# Minibinder swaps against an Anopheles MD-2-related lipid-recognition protein

The site on this Anopheles MD-2-related lipid-recognition domain-containing protein posed a mixed chemical problem. An exposed strand edge, nonpolar side chains and charged loops lay close together, and a 66-residue minibinder had to meet them with two helices and a short strand.

Target sequence: MVKSTGLVYRVLLYLCVALSFAPTNGAQDIFSILKPGNPLATIGRKKLFVTRVGQCVGKKNLPVYVPDMRITAHNRTSYVVSGEVHFRENVPSYRLSVAVKQCDDIRATVNCRPFLSNIVNTDGCALLHASGTMYDEYLQNFRPPLRCPFWNGTYVMGATLVDDGLVKFLPGSGSTFWEVRMTGRVKDRLMFCVVMQLNVRPKKSTNKRN

Starting binder sequence: MKTESEILEEQTIAKAKEVGPIFAKNRVEGGDVVLSSEEFQKILDLLNLMKRFYHAVKREAEEAGQ

A model of the two together, with the target as the first chain:
Amino acid sequence: MVKSTGLVYRVLLYLCVALSFAPTNGAQDIFSILKPGNPLATIGRKKLFVTRVGQCVGKKNLPVYVPDMRITAHNRTSYVVSGEVHFRENVPSYRLSVAVKQCDDIRATVNCRPFLSNIVNTDGCALLHASGTMYDEYLQNFRPPLRCPFWNGTYVMGATLVDDGLVKFLPGSGSTFWEVRMTGRVKDRLMFCVVMQLNVRPKKSTNKRN
Amino acid sequence: MKTESEILEEQTIAKAKEVGPIFAKNRVEGGDVVLSSEEFQKILDLLNLMKRFYHAVKREAEEAGQ
Repeated sequence: MVKSTGLVYRVLLYLCVALSFAPTNGAQDIFSILKPGNPLATIGRKKLFVTRVGQCVGKKNLPVYVPDMRITAHNRTSYVVSGEVHFRENVPSYRLSVAVKQCDDIRATVNCRPFLSNIVNTDGCALLHASGTMYDEYLQNFRPPLRCPFWNGTYVMGATLVDDGLVKFLPGSGSTFWEVRMTGRVKDRLMFCVVMQLNVRPKKSTNKRN
Repeated sequence: MKTESEILEEQTIAKAKEVGPIFAKNRVEGGDVVLSSEEFQKILDLLNLMKRFYHAVKREAEEAGQ
């Protein structure tokens, strides 16, 4: 249904992080960057590069069309994303499905596998309208506002800064590729299919002398 | 007295303990996980807490000159 770079970005990070920690009894230090001590030494250890947001390959004639979004540098360390979502018909509600793939290299050639089970939610509009979420600011950047019911027409997302704070929680110490596929259906009819592709790379350490 | 990041850490851990079982409980044949909107909202709440916690830690470290 709805494709905003902010929503896809947040859903990817949310699902990847939550499922990496969910039901683990490893008491794992998923919050290793959150422990007291030297938090500056762990802040910024990973950098996120959004490489593509757009229509799923081979899905040209869907009721919702998302041309490749524009990804531009904001400054040396951050990116903005902007783009359009075209509704060729009214879409009052939808069922959401999210699939995440992880590969062990930025070219997506090594050990590619599903990161987590596909997540299915039967009321995508309720999720979209939830308040107090990290993606509220991204939704506010759409004109018209991105909420159900969707009207035939174009929804434009203005330049929206990519927040990489959650990338610190993603598993893996090397460079990785991630792909989030989001699909929306009304009954069995596919309304939208959007992918977000991104690289997570280690940053050089910036140790300050004491 | 607890700092903002200490409060957020406690809230994040508590929410994570709520979220973990949702995945195990709701897995269906074929490996999909079917979540109600309320269950999915708990996941989103967890991620929001993690974001807020990270930024609180970062800000507090900057204020302490570290």

All structures and binding effects here were computed, not measured.

In the starting design, binder V33 and L35 paired through their backbones with the target strand around N118 and V120. Along the binder's second helix, F40 rested on target I119, N121 and L127, while binder K51 and H55 reached target D163. Each new design was made from the working design, the best one up to that point, and compared with it.

## I to Y at position 13 and L to S at position 35

Swapping I to Y at position 13 and L to S at position 35 was predicted to be harmful. Binder I13 had made no stable target contact, whereas L35 had covered target I119 and formed backbone hydrogen bonds with V120 and N121. The variant could not be placed reliably on the target. Loss of the leucine's packing was a plausible cause, but the two swaps were not separated, and neither was kept.

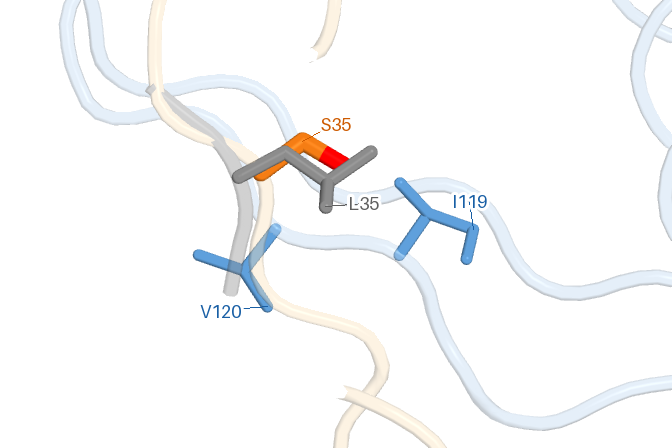
L to S at position 35, overlaid on the earlier pose, with the old side chain gray, the new one orange and target I119 and V120 blue. In every panel, a dashed line is a polar contact in that particular model; the description keeps to bonds found in a majority of the models.

## K to I at position 17 and K to R at position 51

Changing K to I at position 17 and K to R at position 51 gave a predicted gain, and both entered the working design. Neither residue at binder position 17 touched the target consistently. R51, like the lysine, lay against target D163 and L166 and formed a salt bridge with D163. The binder shifted, but the contacts did not explain the gain or show which swap supplied it.

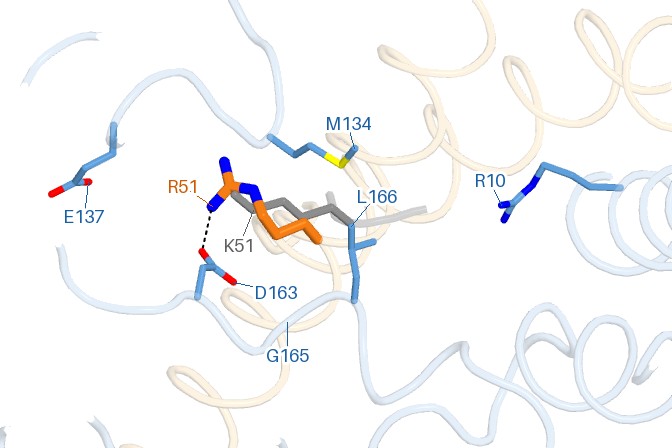
K to R at position 51, with target residues including D163 and L166.

## Q to L at position 41

The swap of Q to L at position 41 was predicted to be helpful and was carried forward. On the second helix, glutamine had only grazed target L127, A130, S131 and T133. Leucine settled against L127 and A130, probably a better match for these nonpolar side chains. Binder F23 also gained contact with target I119, and binder M50 with target I33, although binder N48 lost its hydrogen bond to the target G132 backbone.

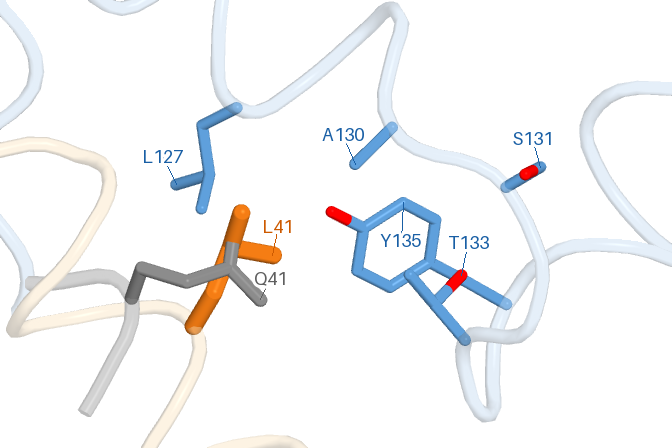
Q to L at position 41, with target L127, A130, S131, T133 and Y135.

## I to F at position 43

A predicted gain followed the swap of I to F at position 43, which joined the working design. The binder's isoleucine had lacked a lasting contact, but phenylalanine reached both target I30 and I119. The larger ring probably filled space between a target helix and strand. Nearby, binder F40 gained packing against target L96.

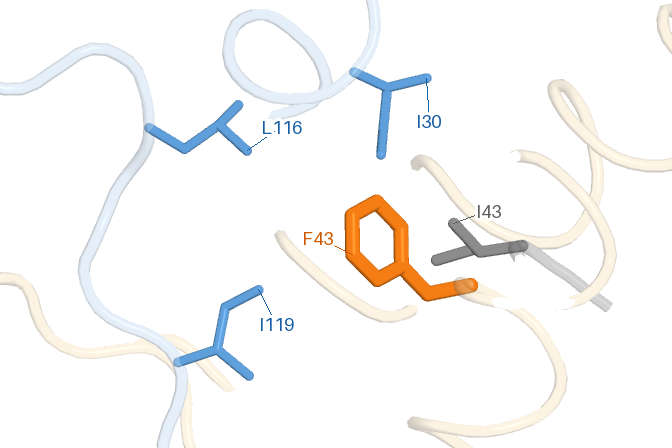
I to F at position 43, with target I30, L116 and I119.

## L to K at position 47

Swapping L to K at position 47 caused a large predicted loss and was rejected. Leucine had sat against target M134 and L166. Lysine retained M134 and hydrogen-bonded to the L166 backbone, while binder R51 and H55 lost packing against target D163. The new bond probably could not repay the cost of bringing a charge into nonpolar surroundings.

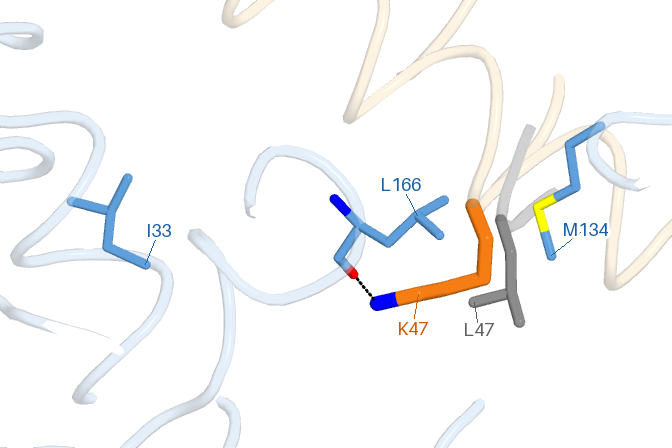
L to K at position 47, with target I33, M134 and L166.

## V to Y at position 57

The change of V to Y at position 57 was predicted to be harmless, with no benefit. Valine had had no regular partner, and tyrosine reached target L40. That added contact apparently mattered little, and the working design kept valine.

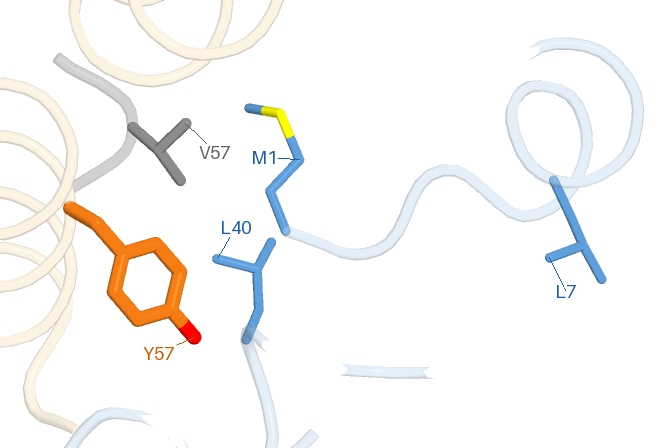
V to Y at position 57, with target M1, L7 and L40.

## L to N at position 35

Changing L to N at position 35 was predicted to be very harmful, so leucine stayed. Asparagine held neither the packing against target I119 nor the backbone bonds to V120 and N121. The binder shifted, and its V33 and S37 lost hydrogen bonds to the same strand, despite new contacts elsewhere. Asparagine has the same backbone groups as leucine, which suggested that the nonpolar side chain had held the strand pairing in place.

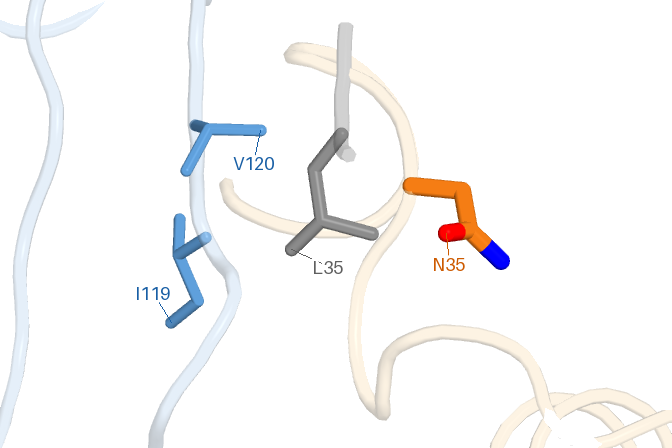
L to N at position 35, with target I119 and V120.

## L to E at position 41 and H to R at position 55

The design combining L to E at position 41 with H to R at position 55 showed a large predicted loss and was dropped. In a shifted pose, glutamate retained target A130 but lost L127. Arginine replaced histidine's hydrogen bond and packing at target D163 with a salt bridge. Given leucine's earlier advantage over glutamine, a charge at position 41 was a likely cause, though R55 may have contributed.

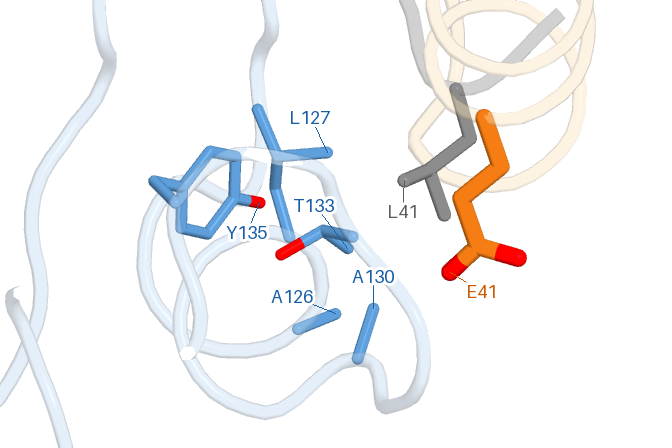
L to E at position 41, with target residues including L127 and A130.

## V to L at position 19

Swapping V to L at position 19 was predicted to be neutral and was not retained. Both side chains met target I30 from the first helix, so either size seemed to fit. Among other changes, binder F43 gained contact with target I33 while binder F40 lost target V98.

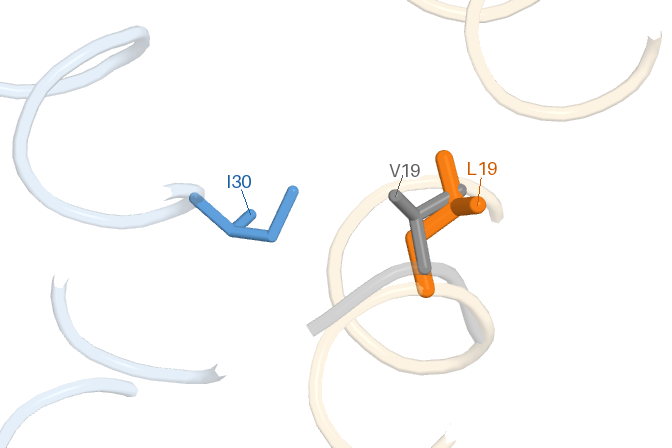
V to L at position 19, with target I30.

## E to A at position 9

The swap of E to A at position 9 was predicted to be harmless. Glutamate had leaned on target R10 and formed a salt bridge with it, whereas alanine touched target L7. The bridge apparently added little, as is common when water competes for the charges. With nothing gained, E9 remained.

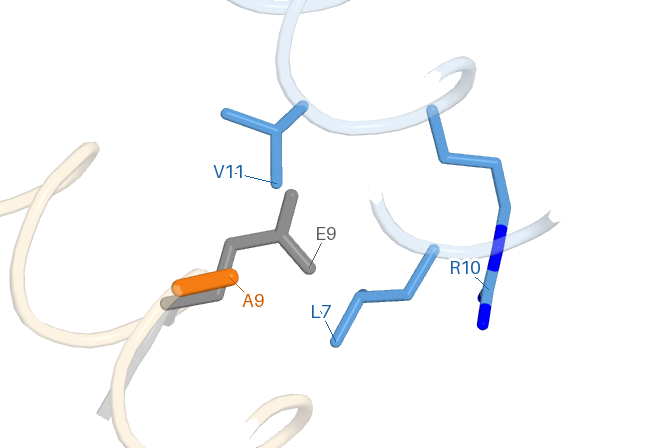
E to A at position 9, with target L7, R10 and V11.

## E to Q at position 9

Predicted binding was also about level after changing E to Q at position 9, and the swap was set aside. Glutamine gave up the bridge to target R10 and merely brushed target L34, again suggesting that this position did not need a charge.

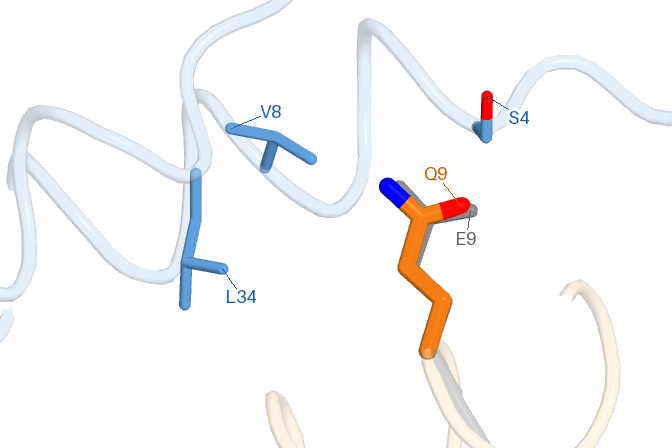
E to Q at position 9, with the old binder overlaid on the new pose beside target S4, V8 and L34.

## I to F at position 13

Changing I to F at position 13 brought no clear predicted gain or loss. Isoleucine had rested on target Y14 in the working design, while phenylalanine found no consistent partner. Binder F43 picked up target I33. The Y14 contact seemed dispensable, but I13 stayed.

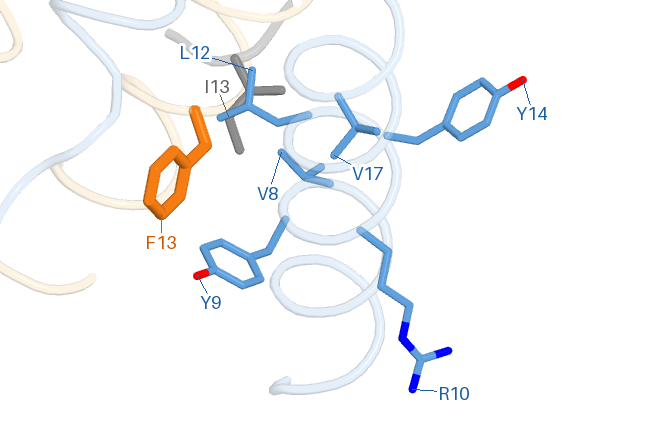
I to F at position 13, with target residues including R10, Y14 and V17.

## M to L at position 50

The swap of M to L at position 50 was predicted to be harmless but offered no advantage, so it was not kept. Methionine had contacted target I33 and F169. With the binder repositioned, leucine contacted target L166 and F169, apparently an even trade of nonpolar contacts.

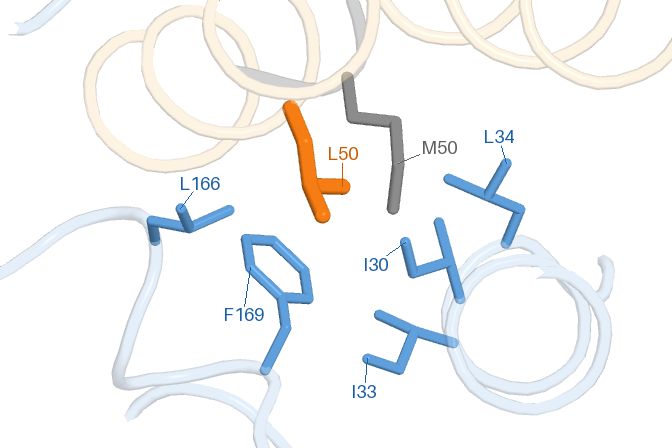
M to L at position 50, with target residues including I33, L166 and F169.

## G to Y at position 20 and Y to D at position 54

Together, G to Y at position 20 and Y to D at position 54 were predicted to be neutral, and neither was adopted. Unlike glycine, Y20 engaged target V17, F21 and F31 and hydrogen-bonded to the V17 backbone. Binder D54 lost tyrosine's contacts with target I43 and F169 and formed a salt bridge with K168, but sat near the like charge of target D164. The pose also moved. Opposing effects may have cancelled, so neither swap could be judged alone.

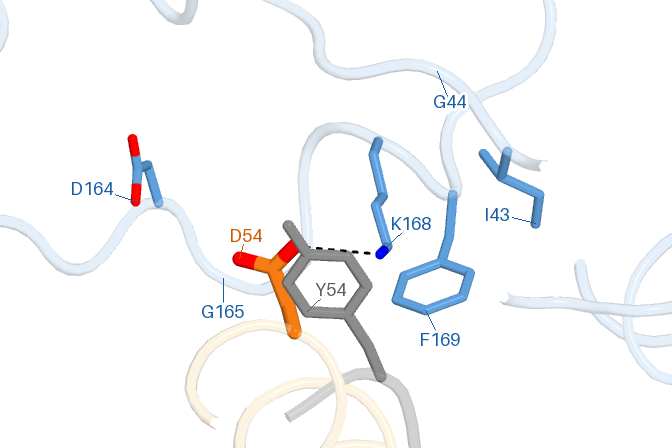
Y to D at position 54, with target residues including I43, D164, K168 and F169.

## L to R at position 35

A large predicted loss came from swapping L to R at position 35, and the design was discarded. Arginine scarcely reached target I119 and lost leucine's backbone bonds. As the binder moved, its V33 unpaired from target N118 and its F23 left I119. New contacts from binder D32 to target L116 and S117 did not compensate. As with asparagine, a polar side chain seemed unable to anchor the strand.

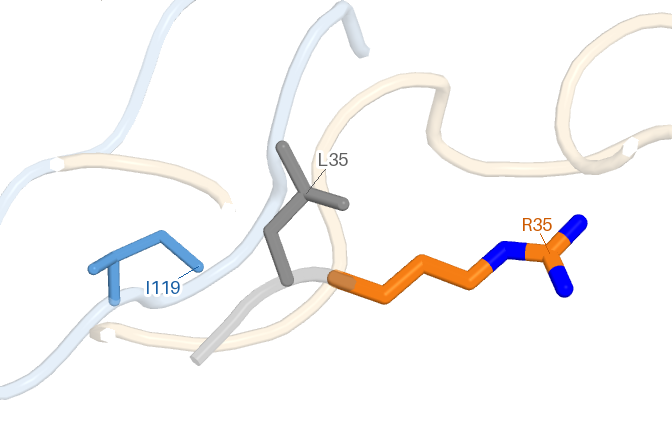
L to R at position 35, with the old binder overlaid on the new pose beside target I119.

## V to Q at position 57

Swapping V to Q at position 57 left predicted binding about the same, and valine was retained. Glutamine reached target I43 and hydrogen-bonded to K168, contacts that valine lacked. However, binder L47 lost target L166 and binder Y54 lost target F169, possibly offsetting the additions.

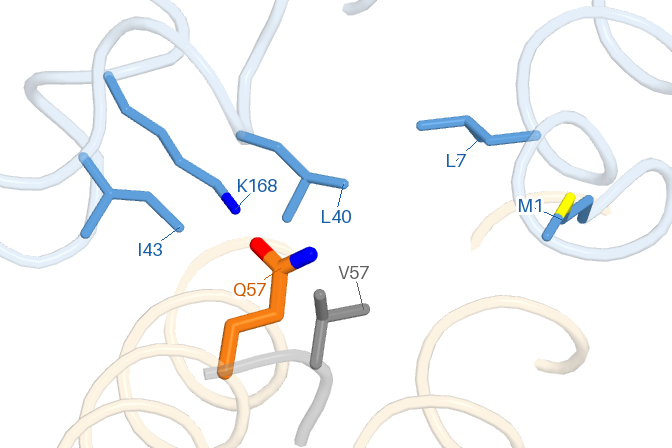
V to Q at position 57, with target residues including I43 and K168.

## The resulting design and what the target wants

The best design combined K to I at position 17, Q to L at position 41, I to F at position 43 and K to R at position 51. It showed a large predicted gain over the start and a confidently modelled interface, in which binder I17 now touched target V17.

Final binder sequence: MKTESEILEEQTIAKAIEVGPIFAKNRVEGGDVVLSSEEFLKFLDLLNLMRRFYHAVKREAEEAGQ

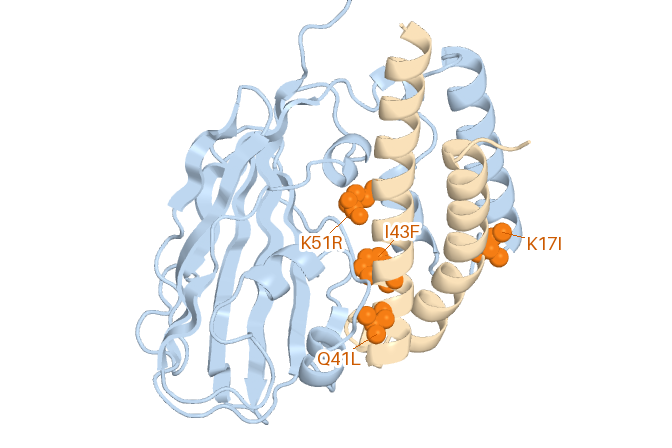
The whole final complex, with the target pale blue, the binder pale orange and side chains that differ from the start as orange spheres.

The predictions favored a paired strand backed by nonpolar packing. Binder V33 and L35 supplied the backbone bonds, with leucine covering target I119. On the second helix, the preferred residues were leucine at 41 against target L127 and A130, phenylalanine at 43 between target I30 and I119, and leucine at 47 against target M134 and L166. Binder F40 packed alongside them, and binder R51 and H55 met target D163, though their individual contributions were not isolated.

Binder positions 19 and 50 accepted another nonpolar side chain, and the swaps at 9 and 57 and phenylalanine at 13 made little predicted difference. The changes to avoid were polar or charged residues at 35, lysine at 47 and probably a negative charge at 41, even when they came with new hydrogen bonds or salt bridges.